# Reading a minibinder interface on NfuA

A histidine sits among leucines and a valine on one helix of the target, the 4Fe-4S-binding domain of the Streptomyces Fe-S cluster biogenesis protein NfuA. A 63-residue helical minibinder is modelled against this surface. Every structure and binding verdict here comes from computation rather than experiment.

Target sequence: MPWDDEYARGQAARAEELLSALESLPDSAAAARAADTVQTLVGLYGDCLARIVDRLGREEGGADAVRRLAGDELVGHLLLVHGLHPDPVETRVRRALAGLRSQRRLGEDAVELTGISQETARIRLGGTGHGCSSAPRSLEQAVREAVAAAAPEIERVEVEAGTAPNRPPAPLIPVGDLFRRPALTAEQGG

Starting binder: MSRREFFRRLREEFGPDFFRSRNPAARLFILLYLLGVYSGDPALEELAERLFDRYVRERRRRR

Computed backbone of the complex, before any changes:
């Protein structure tokens, strides 16, 4: 496919090269005018995208189509950049974590959003290890990257690494998860 | 700089709703940063940071 991820990454790398070269120009007025040109074009095409999304949303099933388009990582980023992403922040974070779990073939309890408050996302890593293991650090970094890409509103990601099985769950019960059998132990707060 | 610090500075410069800003510079910095995340290419994230830093310096110099 001429529009696949490999091609897009090549174009992103090319854009980086060109903008870095532009940054190095000795003529600051010429560099500034070129930067203005790039910024204007980005904004103009963002406005074009806004018209597309608006017109599609007026059609029967259009809102659902926009949500499906937002499932593509590159398209979702584009929508987000221009303030056009259809999903609220909590939904975007949950979907990003679900995608990460799928990508890494992890169970539902391996990575869980426990809450969002004041631009902070609280995320619990299930008992996949503790801070001494390189695998949990790799997962923690992947979680931070996934949240950053999905939710620029989130200023801080607080990650709680799972502890050894000899520590019982906290006694708090999460509001939306009454189907679990807590065995008289509270769920972790979130 | 860290991602948290970068987004904090964007928020400080463009307001709490910076990701919905119609300012073309804000859109460009966020676009380049997210392309870096998508690509797994730290050079793009670093470029976004350098261009943002330059923007802030140029704006302050005009004051």
């Amino acid at each position: 496919m001429p529009w696949d991820d490999e091609y897009a990454r090549g174009q992103a790398a090319r854009a980086e090269e060109l903008l870095s070269a532009l940054e190095s120009l000795p003529d600051s007025a010429a560099a500034a005018r070129a930067a203005d040109t790039v910024q204007t074009l980005v904004g103009l095409y963002g406005d074009c995208l806004a018209r597309i999304v608006d017109r599609l949303g007026r059609e029967e099933g259009g809102a659902d189509a926009v949500r499906r388009l937002a499932g593509d990582e590159l398209v979702g980023h584009l929508l987000l950049v221009h303030g056009l992403h259809p999903d609220p922040v909590e939904t975007r974070v949950r979907r990003a974590l679900a995608g990460l779990r799928s990508q890494r073939r992890l169970g539902e309890d391996a990575v869980e959003l426990t809450g969002i408050s004041q631009e902070t996302a609280r995320i619990r890593l299930g008992g996949t290890g503790h801070g001494c293991s390189s695998a949990p650090r790799s997962l923690e970094q992947a979680v931070r990257e996934a949240v950053a890409a999905a939710a620029p509103e989130i200023e801080r990601v607080e990650v709680e690494a799972g502890t050894a099985p000899n520590r019982p769950p906290a006694p708090l019960i999460p509001v939306g998860d009454l189907f679990r059998r807590p065995a008289l132990t509270a769920e972790q707060g979130g | 700089m860290s991602r948290r610090e970068f987004f904090r500075r964007l928020r400080e410069e463009f307001g709490p709703d910076f990701f919905r800003s119609r300012n073309p510079a804000a859109r460009l910095f966020i676009l380049l940063y997210l392309l870096g995340v998508y690509s797994g290419d730290p050079a793009l994230e670093e470029l976004a940071e350098r261009l943002f830093d330059r923007y802030v310096r140029e704006r302050r110099r005009r004051r």

Each design edits the baseline, the best binder so far.

## Design 1

Q: Binder Arg11 forms salt bridges with target Glu119 and Glu155. Binder Tyr38 hydrogen-bonds to target Asp5 and lies against Ala8, Arg9, Glu73 and Leu74. Can R11E/Y38F out-bind the baseline?

A: No, it is predicted to fall short, and no reliable pose emerges. Glutamate at 11 may repel its former partners, but the lost hydroxyl at 38 could also matter.

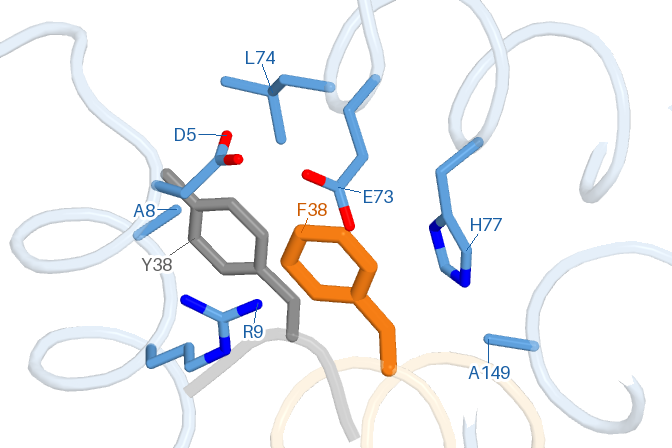
Y38F beside target Asp5, Arg9, Glu73 and Leu74, with the old side chain gray, the new one orange and target residues blue. Only one of the repeated predictions is pictured each time, with dashes for its possible hydrogen bonds; the text follows the consensus of the predictions, so the two can differ.

## Design 2

Q: Binder Arg11 pairs with those same glutamates, and Leu28 rests on target Val38 and Gln39. R11Q/L28I: keep, cut, or indifferent?

A: Cut; predicted binding worsens, again without a dependable pose. Losing Arg11's charge is a plausible cause, though isoleucine's different branching may contribute.

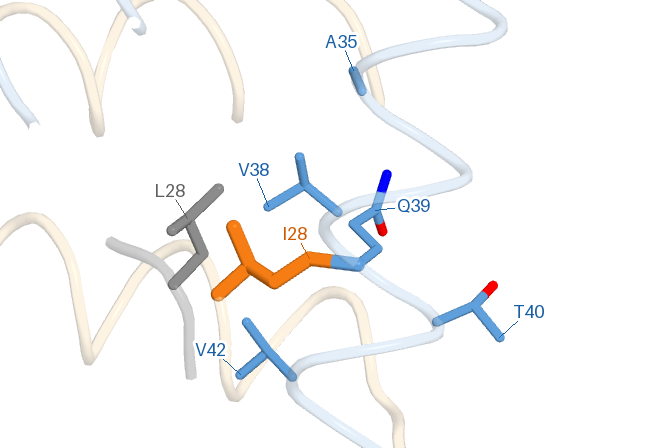
L28I near target Val38, Gln39 and Val42.

## Design 3

Q: Binder Tyr38 lies among target Asp5, Ala8, Arg9, Glu73 and Leu74. Does Y38W compromise recognition?

A: No, predicted recognition improves, making this the baseline. Trp38 keeps those neighbours without the hydrogen bond to Asp5, and binder Ser39 now touches target Arg9. The larger ring probably covers the patch better.

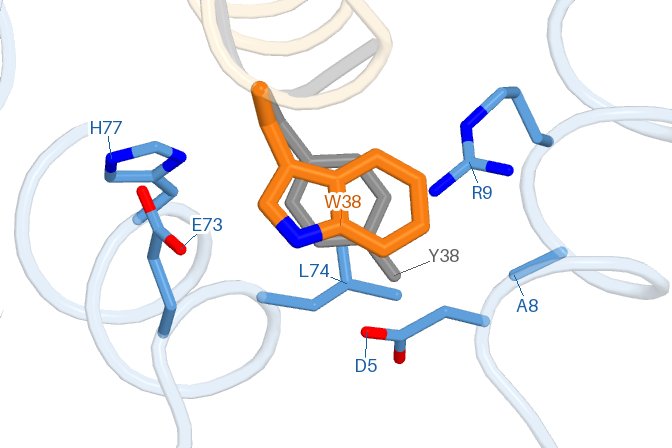
Y38W among target Asp5, Ala8, Arg9, Glu73 and Leu74.

## Design 4

Q: Binder Leu34 contacts target His77 and Ala149, while Arg50 hydrogen-bonds to target Ser20 and pairs with Glu23. What does L34I/R50Y do to affinity?

A: It sharply lowers predicted affinity and leaves no trustworthy pose. Tyrosine cannot form the salt bridge, and isoleucine may fit poorly; either could be responsible.

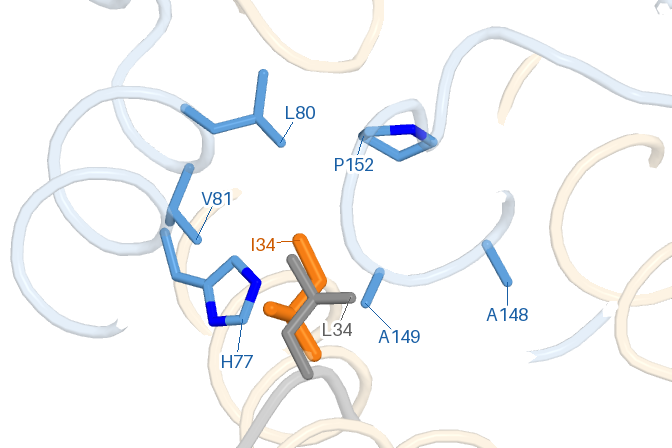
L34I near target His77, Val81 and Ala149.

## Design 5

Q: Binder Leu47, on the third helix, leans on target Glu16 and Leu19. Does L47V help or hurt?

A: It hurts, by prediction. Val47 retains both contacts, but binder Leu51 leaves target Glu23 and binder Asp41 nears the like-charged Glu16. The shorter side chain may seat this helix less well.

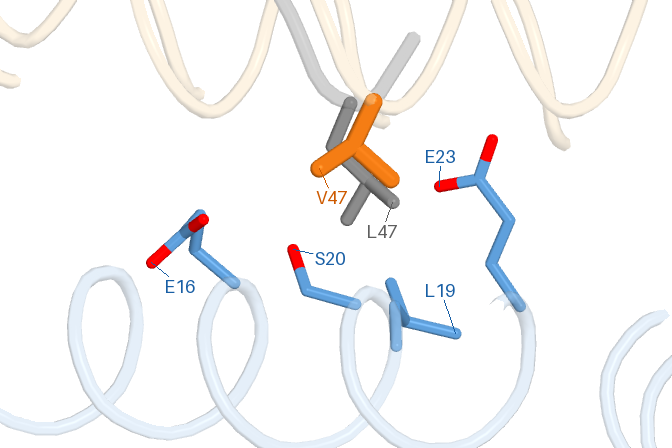
L47V beside target Glu16 and Leu19.

## Design 6

Q: On the binder's first helix, Arg3 pairs with target Glu145 and touches Ala148, while Arg4 grazes target Glu155. True or false: R3A/R4E strengthens binding.

A: True, predicted binding improves greatly, and both edits join the baseline. Ala3 makes little contact, but Glu4 forms a salt bridge with target Arg144 and a hydrogen bond to the Val157 backbone. An acid seems to suit this spot, although neither edit is tested alone.

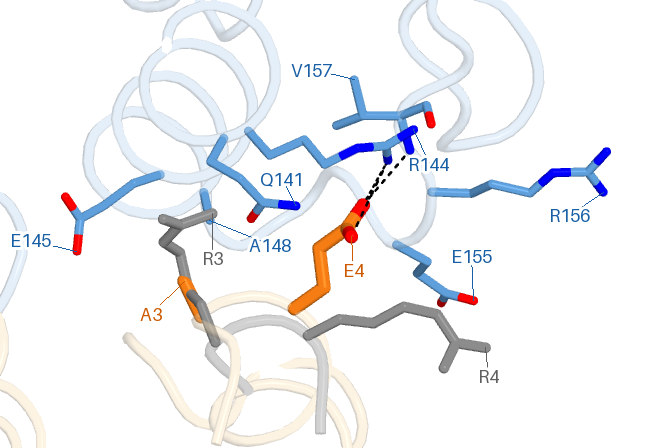
R3A/R4E near target Arg144, Glu145 and Val157.

## Design 7

Q: On the second helix, binder Ala26 has no lasting target contact and Ile30 touches target Val81. Can A26L/I30M out-bind the baseline?

A: Yes, it is predicted to, and it becomes the baseline. Leu26 stays off the target and Met30 stays on Val81, while binder Arg27 now reaches Val81 and Trp38 reaches target His77. Flexible methionine or helix-friendly leucine may help the helix settle.

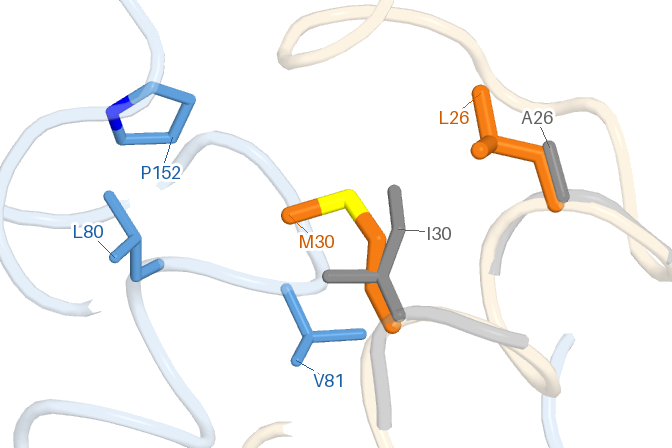
A26L/I30M with target Leu80, Val81 and Pro152.

## Design 8

Q: Binder Val37 touches target Glu145 and Ala149. V37R: keep, cut, or indifferent?

A: Indifferent; predicted binding is flat, so the baseline stands. Arg37 gains a salt bridge and a backbone hydrogen bond with Glu145, but binder Glu4 loses target Val157. Gain and loss may cancel.

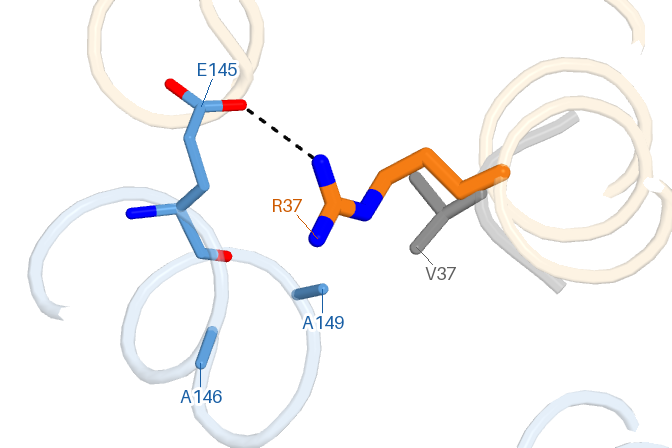
V37R beside target Glu145 and Ala149.

## Design 9

Q: Binder Ala3 touches target Glu145, and Ala43 touches target Glu16. Does A3Q/A43G compromise recognition?

A: Yes, predicted recognition suffers. Gln3 keeps its contact, whereas Gly43 only brushes Glu16 and binder Asp41 approaches that acid. Glycine may loosen the third helix, though its effect is not isolated.

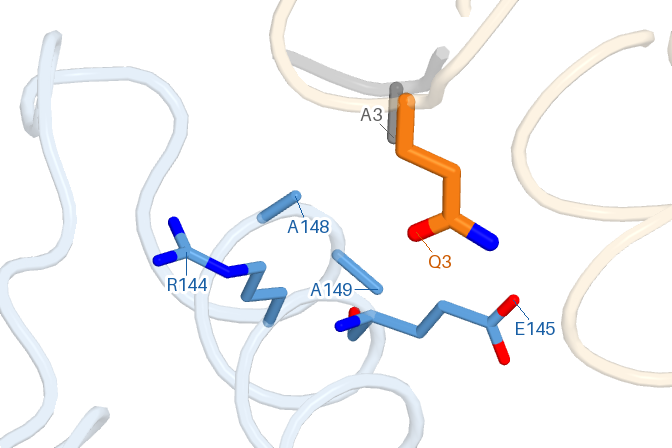
A3Q near target Arg144, Glu145 and Ala148.

## Design 10

Q: Binder Arg27 pairs with target Asp47, hydrogen-bonds to His82 and touches Val81. Binder Leu28 rests on target Val38 and Gln39. What does R27K/L28V do to affinity?

A: It leaves predicted affinity about the same, and the baseline stays. Lys27 lies against Val81 and His82 without either polar bond, and Val28 trades target Val38 for Val42. Arginine's bonds here appear dispensable.

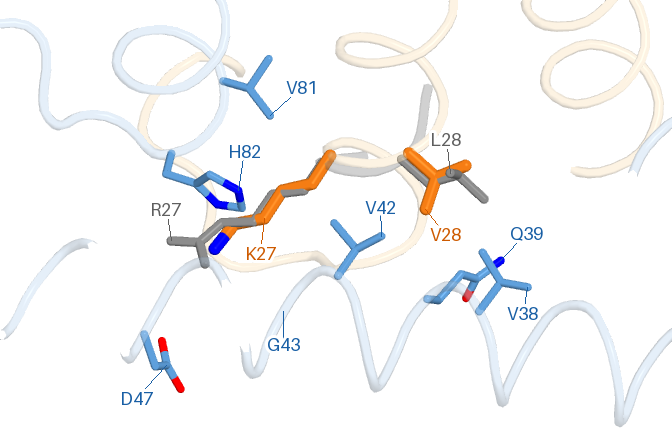
R27K/L28V near target Gln39, Val42, Asp47, Val81 and His82.

## Design 11

Q: Binder Asp41, in a loop, skims target Ala13. Does D41F help or hurt?

A: Neither, in the prediction, so Asp41 stays. Phe41 covers target Ala13 and Glu16, while binder Val37 loses target Ala149. Extra bulk here seems to buy little.

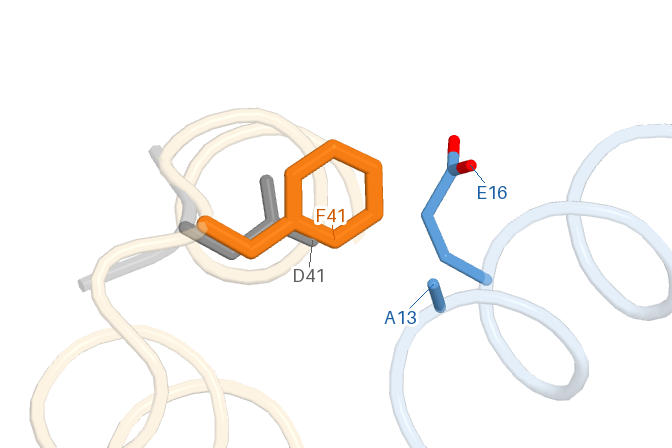
D41F beside target Ala13 and Glu16.

## Design 12

Q: Binder Leu44 sits on target Ala12 and Glu16, and Arg54 just reaches target Glu23 and Ala31. True or false: L44K/R54T strengthens binding.

A: False; predicted binding weakens. Lys44 adds a salt bridge to Glu16, but Thr54 has no stable contact, binder Ala43 leaves Glu16, and Arg50 loses its hydrogen bond to target Ser20. The new charge pair apparently cannot offset these losses.

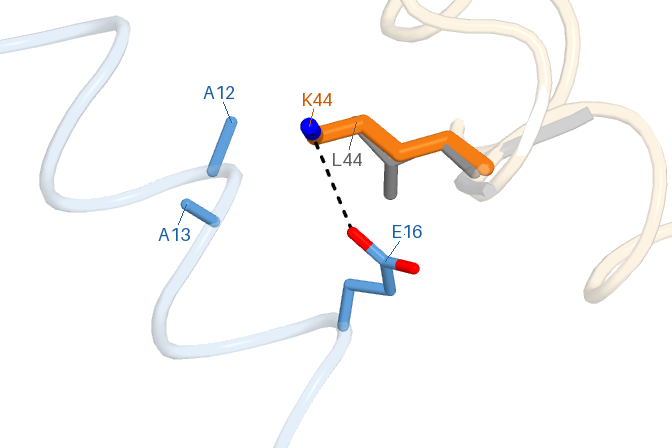
L44K beside target Ala12, Ala13 and Glu16.

## Design 13

Q: Binder Phe19, in a loop, touches target Pro152 and Glu153. Binder Pro24 meets target Gln39, and Arg27 engages target Asp47, Val81 and His82. Can F19V/P24N/R27K out-bind the baseline?

A: Yes, by prediction, and all three edits carry forward. Val19 keeps only Glu153, Asn24 stays on Gln39, and Lys27 keeps Val81 and His82. Contacts thin out, so they do not explain the gain.

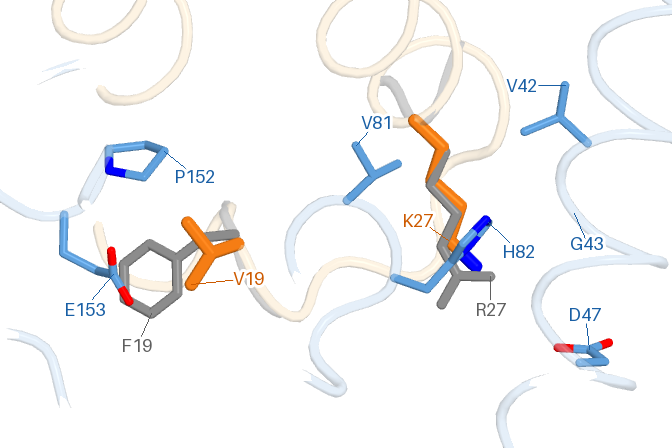
F19V and R27K near target Val81, His82, Pro152 and Glu153.

## Design 14

Q: Binder Asn24 touches target Gln39, and Leu28 touches target Val38 and Gln39. N24Q/L28N: keep, cut, or indifferent?

A: Cut; predicted binding worsens badly. Both new residues touch Gln39, but Asn28 loses Val38. Since valine at 28 is tolerated in Design 10, a polar group on this greasy patch is the likelier culprit.

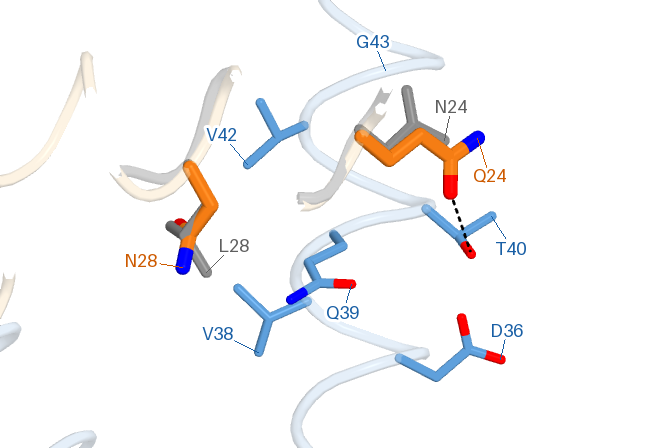
N24Q/L28N near target Val38, Gln39 and Val42.

## Design 15

Q: Binder Asp41 skims target Ala13, and Leu47 leans on target Glu16 and Leu19. Does D41W/L47Q compromise recognition?

A: Yes, predicted recognition declines. Trp41 touches Ala13. Gln47 hydrogen-bonds to target Ser20 and the Glu16 backbone, while binder Arg50 loses Ser20. Alongside L47V, this suggests that position 47 prefers leucine's length and nonpolar tip, though Trp41 may share the blame.

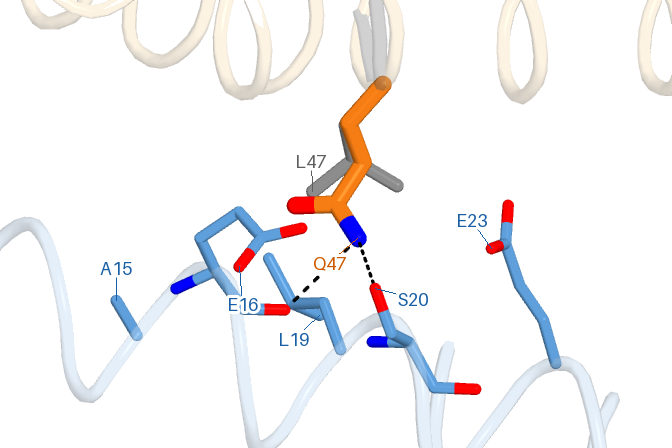
L47Q beside target Glu16, Leu19 and Ser20.

## Design 16

Q: Binder Arg11 pairs with target Glu119 and hydrogen-bonds to the Glu153 backbone. Binder Lys27 touches target Val81 and His82, and Met30 touches Val81. What does R11K/K27S/M30Q do to affinity?

A: It lowers predicted affinity steeply. Lys11 pairs with target Glu119 and Glu155 but loses the backbone bond, Ser27 scarcely reaches the target, and polar Gln30 sits on Val81. Poorer nonpolar cover of Val81 is one possible cause.

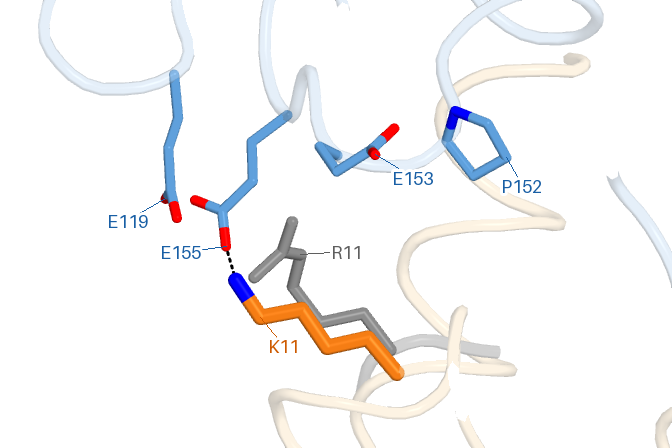
R11K near target Glu119, Glu153 and Glu155.

## Design 17

Q: Binder Met30 contacts target Val81, and Leu34 contacts target His77 and Ala149. Does M30N/L34E help or hurt?

A: It hurts greatly in the prediction, with no credible pose. Burying an amide and an acid against this largely nonpolar surface probably costs too much.

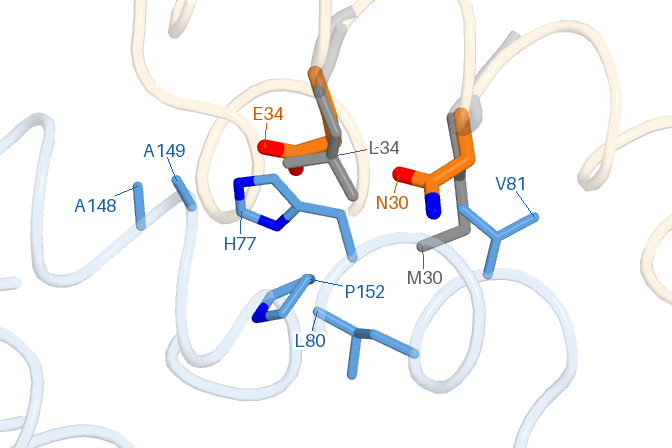
M30N/L34E laid onto the earlier design's pose, near target His77, Val81 and Ala149.

## What this target wants

The best binder is Design 13, carrying R3A/R4E/F19V/P24N/A26L/R27K/I30M/Y38W. It is predicted to bind far better than the start, with a confidently modelled interface.

Final binder: MSAEEFFRRLREEFGPDFVRSRNNALKLFMLLYLLGVWSGDPALEELAERLFDRYVRERRRRR

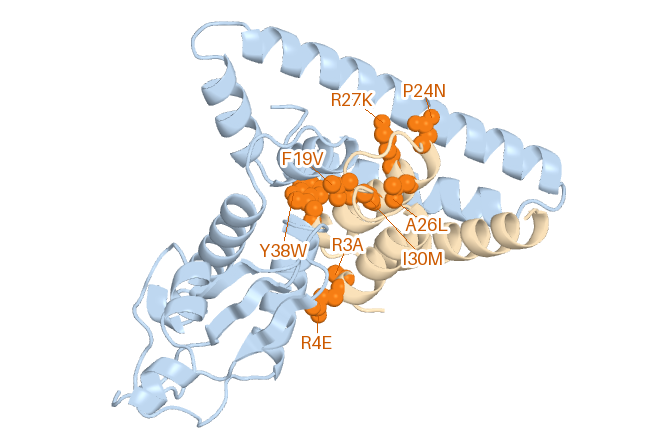
The final complex, with the target pale blue, the binder pale orange and side chains that differ from the start as orange spheres.

The predictions favor a nonpolar face on the binder's second helix: Leu28 on target Val38, Met30 and Leu31 on Val81, and Leu34 against His77 and Ala149. Tryptophan at 38 suits the patch around target Arg9 and Leu74. On the third helix, they favor leucines at 44 and 47, along target Ala12, Glu16 and Leu19.

Around this core, they favor matched charges: binder Glu4 with target Arg144, Arg11 with Glu119, and Arg50 with Glu23. Much of this evidence comes from combined edits, so individual roles remain inferred.

They disfavor polar residues at binder positions 28, 30, 34 and 47, shortening Leu47, and removing the positive charge at 11. An added salt bridge or hydrogen bond brings no predicted gain when it comes at the expense of existing contacts.